Designing a nanobody against a YgiT-type zinc finger protein

The site on this bacterial YgiT-type zinc finger domain-containing protein poses a mixed chemical problem. Greasy side chains lie among charged ones and exposed stretches of backbone, so a binder must cover nonpolar surface while replacing the hydrogen bonds that polar groups otherwise make with water. The structures and binding outcomes here all come from a predictive model, not from measurement.

Target sequence: MKCIVCNHGHTQPGTMTATLERADTTIVVKEVPADVCDNCGEEYLSQAISAQLLKQAEEAVKAGIQVDVRKYKSAA

Starting nanobody (VHH): QVQLVESGGGLVQAGGSLRLSCAASGSSVGDHIMGWYRQAPGKQRELVAAIKPDGSTDYADSVKGRFTISRDNAKNTVYLQMNSLKPGDTAVYYCNLVEREDKFNVLYWGQGTQVTVSS

The two are predicted to dock like this:
């Protein structure tokens, strides 16, 4: 799919590392499914995957976690 | 929850015009890259037009001079004015919103609206 940011490259299936900071909590989620532009490197997540990341960040805040590093897990 | 709803598709004769609308909720169209993609049967989804927060626009070569993307921030709506339509423009047209989160982008899509151009 043509990259909407640079209008030159095309997105390719890949993974990325997402860092989410909320209040005093930082989580780093590795191996997140993403489409990555082969020209400019912009990383694109689906709304479903993004919702999972935000849910994990909210849960970490409620649990009092300060820093955690984890791998992405898809919902069932 | 970001939601995008396309409208304005239909059947039109070659040489005709249509205006597509994309009403957004849960996010402001003026703060994000907004785009229109299209997908014809048996083909991959292709970028048609994009509008950025600074107002700059980009178009696929196949539609330059015929299509115009615009937005109305007060109505939180993005438009695609399609003039001089050709049978090759027949496709499902999808509205797209790119939300920037820290270092990555999140893509939101509408369900699409069918445009059919008869010869």
């Amino acid at each position: 799919m043509k990259c909407i940011v640079c209008n030159h490259g095309h997105t390719q299936p890949g993974t990325m590392t997402a860092t989410l900071e909320r209040a005093d909590t930082t989580i780093v989620v590795k191996e997140v499914p993403a489409d990555v532009c082969d020209n400019c490197g912009e990383e694109y997540l689906s709304q479903a995957i993004s919702a999972q990341l935000l849910k994990q960040a909210e849960e970490a805040v409620k649990a009092g976690i300060q820093v955690d590093v984890r791998k992405y897990k898809s919902a069932a | 929850q970001v939601q995008l709803v396309e409208s304005g598709g239909g059947l039109v004769q070659a040489g005709g015009s249509l205006r597509l609308s994309c009403a957004a909720s849960g996010s402001s169209v003026g703060d994000h890259i907004m785009g229109w993609y299209r997908q014809a049967p048996g083909k991959q989804r292709e970028l048609v037009a994009a509008i950025k927060p600074d107002g700059s626009t980009d178009y696929a070569d196949s539609v330059k001079g015929r299509f115009t993307i615009s937005r109305d921030n007060a109505k939180n709506t993005v438009y695609l004015q399609m003039n001089s339509l050709k049978p090759g423009d027949t496709a499902v047209y999808y509205c797209n919103l790119v939300e920037r989160e820290d270092k990555f982008n999140v893509l939101y899509w509408g369900q699409g609206t069918q445009v059919t151009v008869s010869s």

Residues are numbered sequentially along each chain, without an antibody scheme. At the start, the binder's CDR3 loop pairs with the target strand from E43 to L45, while CDR1, CDR2 and the framework meet the target's N-terminal segment. Each variant is compared with the parent sequence, meaning the best design so far.

1. What happens when K52Y replaces a lysine in the binder's CDR2 with tyrosine? Result: Predicted affinity is about the same, and the parent sequence stays. Binder K52 hydrogen-bonds to the backbone of target V5, whereas the tyrosine bonds to the backbone of neighbouring I4. One polar tip seems able to stand in for another, which suggests that the positive charge is dispensable.

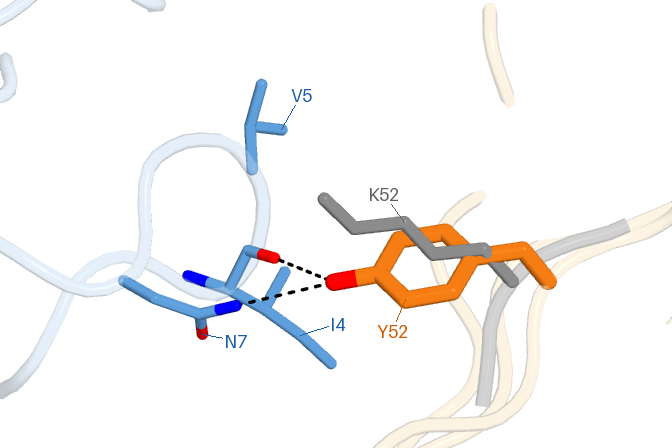
K52Y is shown with target I4, V5 and N7, with the old side chain gray, the new one orange and the target's residues blue. Dashes in these pictures mark polar contacts in a single prediction; the discussion ignores those that don't recur across predictions.

2. How does the binder fare with L107F, an aromatic ring for a leucine in CDR3? Result: The swap is expected to reduce affinity and is dropped. Both residues rest against target Y44 and share a backbone hydrogen bond with target L45. The ring also reaches target M1 and I4, and binder D58 gains a hydrogen bond to target N7. These additions do not explain the setback, though the ring may be awkwardly bulky.

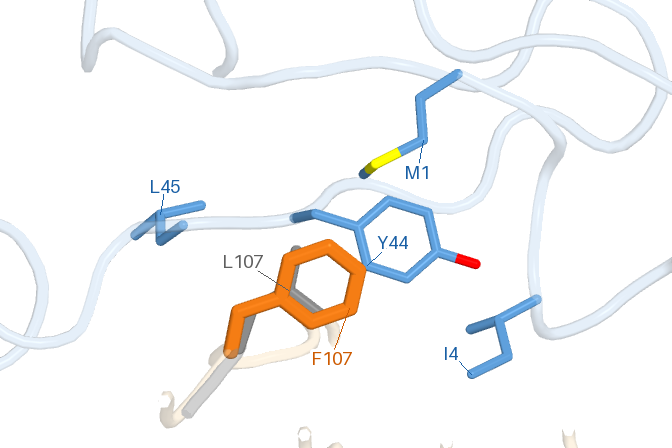
L107F is shown with target M1, I4, Y44 and L45.

3. What does I33P, a proline in the binder's CDR1, do? Result: This variant comes out behind in the prediction, so I33 stays. Isoleucine lies against target I4, which proline only grazes. Binder Y37 and V98 also lose contact with I4, while binder L47, K52 and V98 pick up target K2, V5 and Y44, respectively. The new contacts apparently cannot make up for losing isoleucine's nonpolar surface, or for proline's constraint on the backbone.

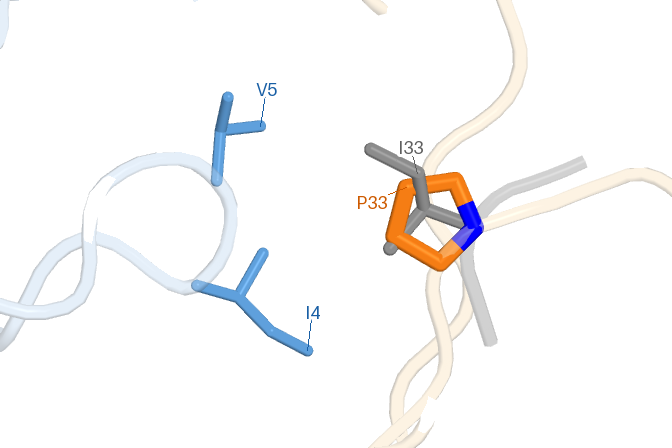
I33P appears beside target I4 and V5.

4. What follows from L107N, which puts a polar amide in the binder's CDR3? Result: The swap is expected to enhance affinity and joins the parent sequence. Asparagine keeps leucine's contact with target Y44 and its backbone bond to target L45. Binder R45 now meets target M1, binder V98 shifts from target I4 to Y44, and binder Y37 leaves I4. Taken with L107F, this suggests that a compact, polar residue lets its neighbours settle more favourably.

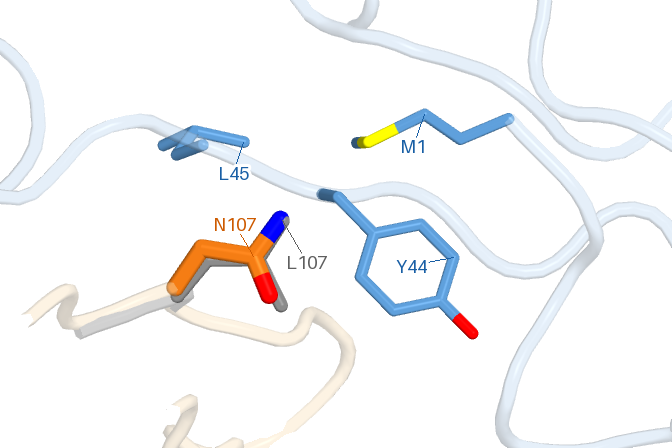
L107N is drawn with target M1, Y44 and L45.

5. Does N105Y, in the CDR3 stretch that pairs with the target strand, change anything? Result: The prediction is essentially level, and N105 is retained. Asparagine hydrogen-bonds to target E42 and the backbone of E43. Tyrosine gives up those side-chain bonds and leans on target V5 and E42, preserving the Y44 contact and the backbone pairing with E43 and L45. With a few shifts nearby, added surface contact plausibly offsets the lost bonds.

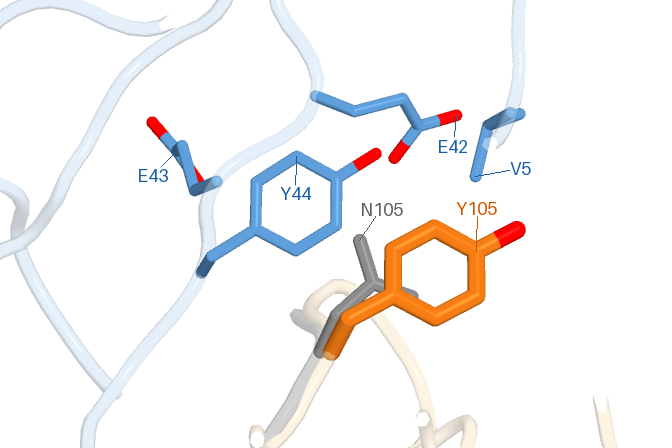
N105Y is shown among target V5, E42, E43 and Y44.

6. What is the effect of V106W, which enlarges a CDR3 side chain? Result: The variant is a far poorer predicted binder and is discarded. Binder V106 fits against Q47 and S50 on a target helix. With tryptophan, the model cannot place the nanobody reliably, so there are no new contacts to read. A reasonable inference is that the indole is too large for the space beside the helix.

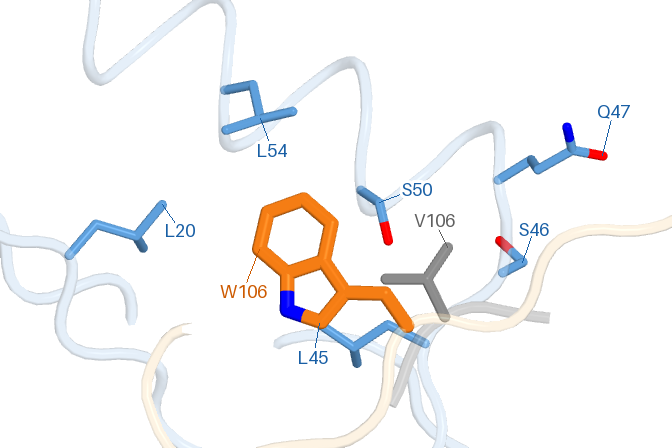
V106W appears with target L45, S46, Q47, S50 and L54.

7. What if F104G removes a side chain from the binder's CDR3? Result: The swap is expected to hurt, and F104 remains. The phenyl ring covers target M16 and L45, whereas glycine makes only glancing contact with target M16 and E43. Binder K103 gains contact with target L45 and a hydrogen bond to S50, but it seems a poor substitute for a ring on this hydrophobic patch.

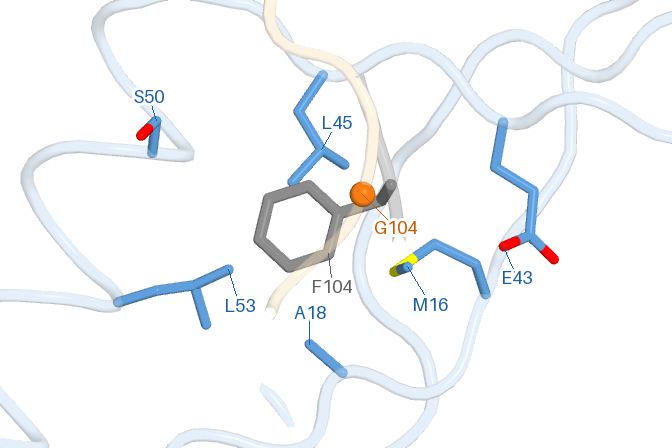
F104G is drawn with target M16, A18, E43, L45 and S50.

8. Does Y108F, which removes a hydroxyl in CDR3, matter? Result: Expected affinity hardly moves, so the parent sequence keeps Y108. Either ring lies against target Q47. The contact therefore appears to depend on the aromatic surface that the two residues share, with little contribution from the hydroxyl.

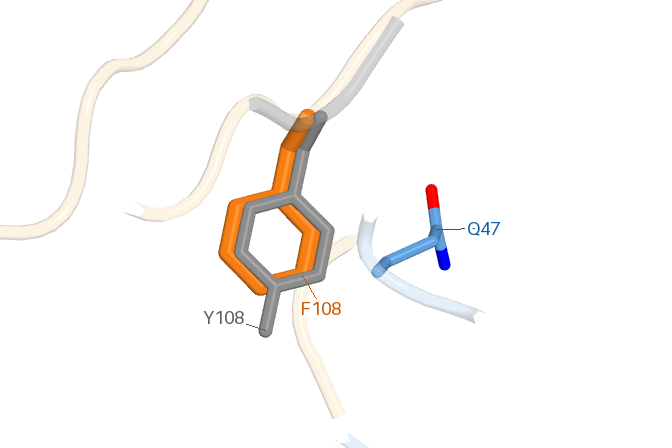
Y108F is shown beside target Q47.

9. How does K52V, a short branched side chain in CDR2, perform? Result: It comes out far behind in the prediction and is not kept. Binder K52 hydrogen-bonds to the backbone of target V5, while the valine variant yields no trustworthy arrangement of the complex. Valine lacks the reach and polar tip common to lysine and tyrosine, which may be why it is not tolerated.

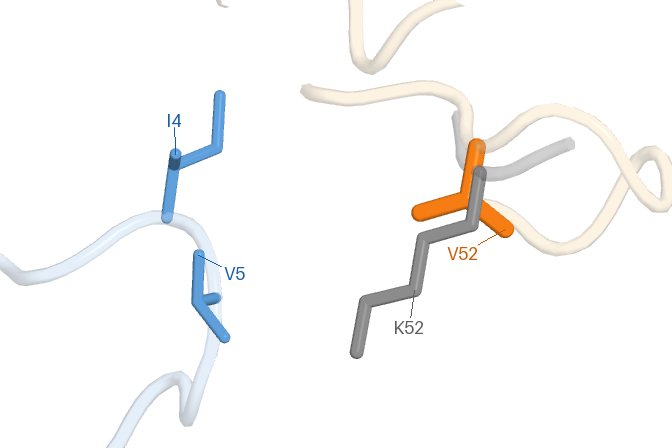
K52V appears with target I4 and V5.

10. What comes of K103H, a histidine for a lysine in CDR3? Result: This is a better predicted binder, and it becomes the parent sequence. Lysine only brushes target E43, but histidine sits against target T19 and hydrogen-bonds to its backbone. Binder E101 also gains a salt bridge to target R22 and contact with L54, and binder D102 bonds to the backbone of target E21. The compact imidazole may anchor the loop on this additional strand.

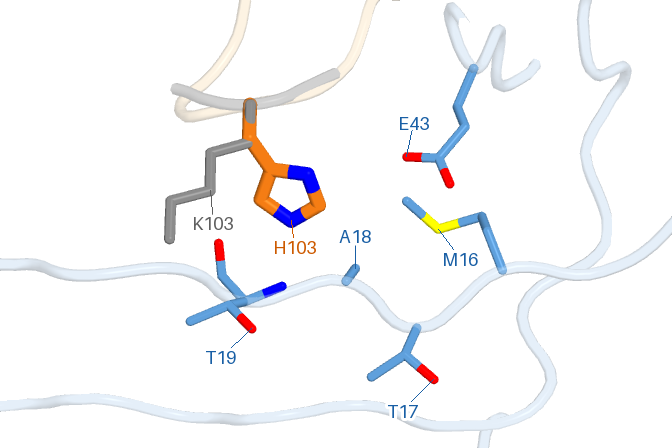
K103H is shown with target M16, T17, A18, T19 and E43.

11. What does K52I, an isoleucine in CDR2, do in this parent sequence? Result: It is expected to reduce affinity sharply, so K52 stays. Here lysine only skims target I4 and V5, and isoleucine holds no lasting contact. In CDR3, binder H103 loses its grip on target T19, and binder E101 leaves target L54. The small local change hardly explains so large an effect. Branching near the backbone, shared with valine, may alter how the nanobody sits.

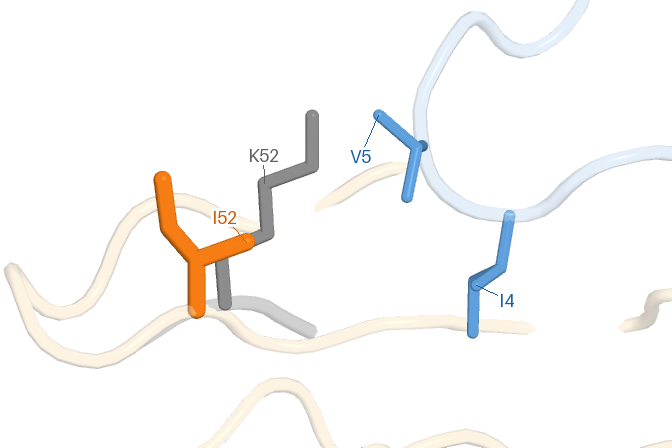
K52I is drawn beside target I4 and V5.

12. What happens when D102N neutralizes an acid in CDR3? Result: The variant is roughly even in the prediction and is not adopted. Aspartate forms a salt bridge with target R22 and a hydrogen bond to the backbone of E21. Asparagine has no consistent partner, and binder E101 loses target L54. The aspartate's contacts seem to be worth little overall, perhaps because water competes for them.

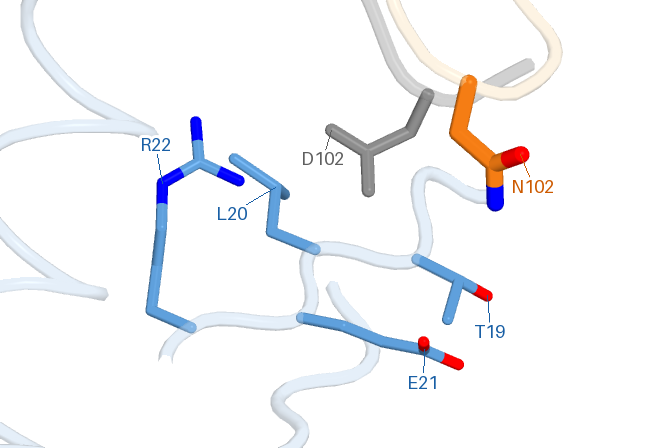
D102N appears with target T19, L20, E21 and R22.

13. How about D102G, which removes that side chain altogether? Result: The swap is expected to help and is carried forward. Like asparagine, glycine gives up the bonds to target E21 and R22, and binder E101 again loses target L54. Contacts thus do not distinguish the two variants. Glycine allows unusual backbone angles and may relieve strain in the loop, an inference that also fits the lack of gain from asparagine.

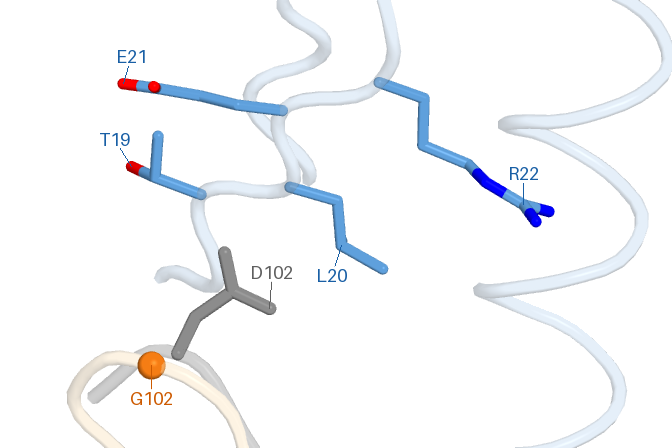
D102G is shown with target T19, L20, E21 and R22.

14. What follows when R100F trades a CDR3 charge for an aromatic ring? Result: Predicted affinity falls steeply, and R100 is kept. Arginine forms a salt bridge with target E42, while phenylalanine finds no stable partner. Binder H103 also lets go of target T19, although binder F104 gains target E43. The charge pair probably helps to position the loop, a job that a nonpolar ring cannot do beside a carboxylate.

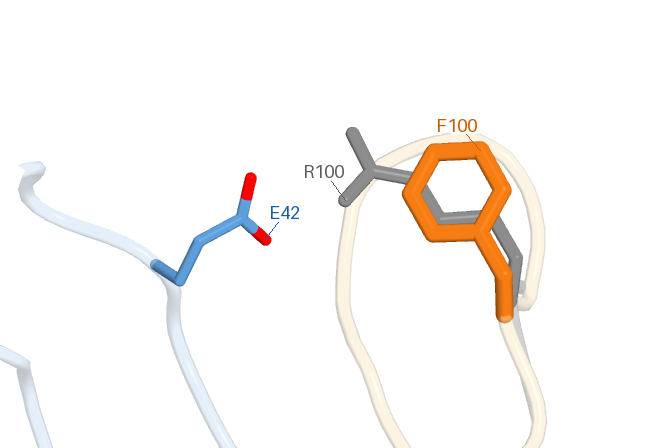
R100F is drawn beside target E42.

15. What is the outcome of D58Y, a tyrosine for an aspartate in CDR2? Result: The variant comes out ahead in the prediction and becomes the parent sequence. Aspartate touches target N7. Tyrosine keeps that contact and extends to target K2, which binder L47 now meets as well. The broad ring may cover the nonpolar part of the lysine side chain, widening the interface along the target's N-terminal loop.

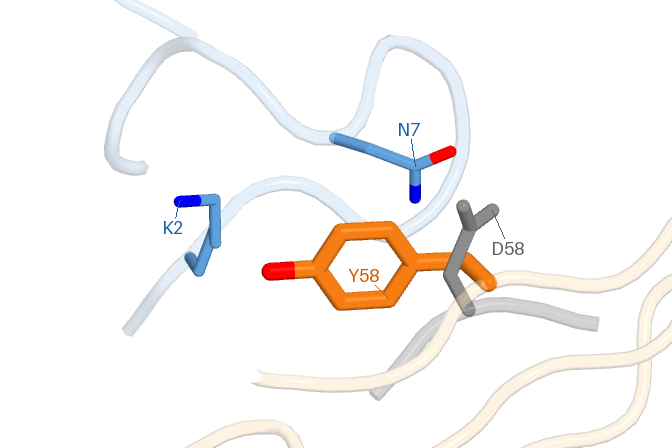
D58Y appears with target K2 and N7.

16. With binder G102 and Y58 in place, how does K52I fare? Result: It is a poorer predicted binder, so the parent sequence is unchanged. Lysine's hydrogen bond to the backbone of target V5 disappears, isoleucine makes no persistent contact, and binder E101 loses its salt bridge to target R22. The penalty is milder than before, but it again suggests that a branched, nonpolar residue is ill suited here.

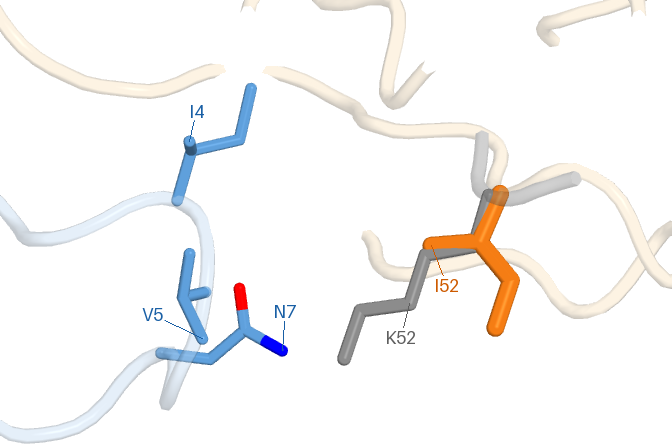
K52I is shown with target I4, V5 and N7.

17. What does H103Y, a larger ring in CDR3, do? Result: The swap is expected to hurt, and H103 stays. Histidine lies against target T19 and bonds to its backbone, whereas tyrosine merely grazes target E43, as the original lysine did. An aromatic ring alone is apparently insufficient. Histidine probably presents its hydrogen-bonding nitrogen at a distance that neither longer side chain matches.

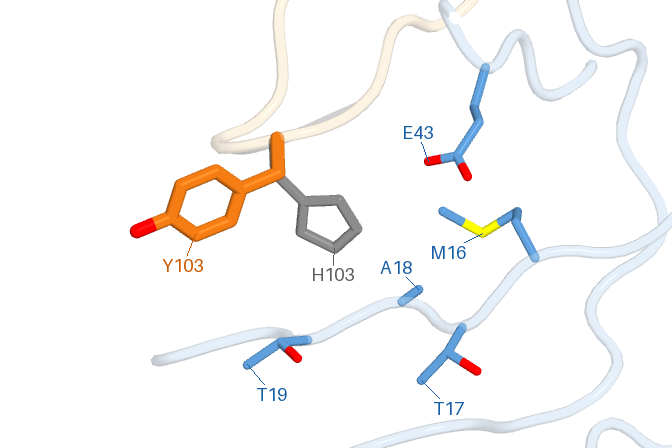
H103Y is drawn with target M16, T17, A18, T19 and E43.

The best design overall carries D58Y, D102G, K103H and L107N. It is a far better predicted binder than the starting nanobody, and its interface is modelled with confidence.

Final sequence: QVQLVESGGGLVQAGGSLRLSCAASGSSVGDHIMGWYRQAPGKQRELVAAIKPDGSTYYADSVKGRFTISRDNAKNTVYLQMNSLKPGDTAVYYCNLVEREGHFNVNYWGQGTQVTVSS

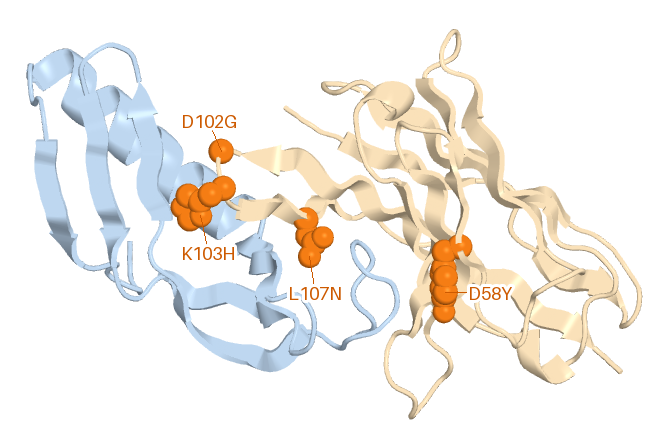
The whole final complex is shown with the target pale blue, the binder pale orange and the side chains that differ from the start as orange spheres.

Against this target, the predictions favour a CDR3 that pairs its backbone with target E43 and L45 through binder positions 105 and 107. Asparagine or tyrosine serves at 105, and compact, polar asparagine does best of the residues tried at 107. Around that pairing, they favour binder R100 opposite target E42, H103 against target T19, a hydrophobic F104 over target M16, A18 and L45, and a small V106 beside the target helix. Glycine is preferred at binder 102, and either tyrosine or phenylalanine suits 108.

At the target's N-terminal segment, the modelled interface covers I4 with nonpolar binder I33, L47 and A50, and meets M1 with binder Y37, R45 and W109, though of these only I33 is tested. The predictions favour tyrosine at binder 58 and a long side chain with a polar tip at 52, able to reach the target backbone. In the binder, they argue against valine or isoleucine at 52, proline at 33, glycine at 104, phenylalanine at 100 or 107, tyrosine at 103 and tryptophan at 106.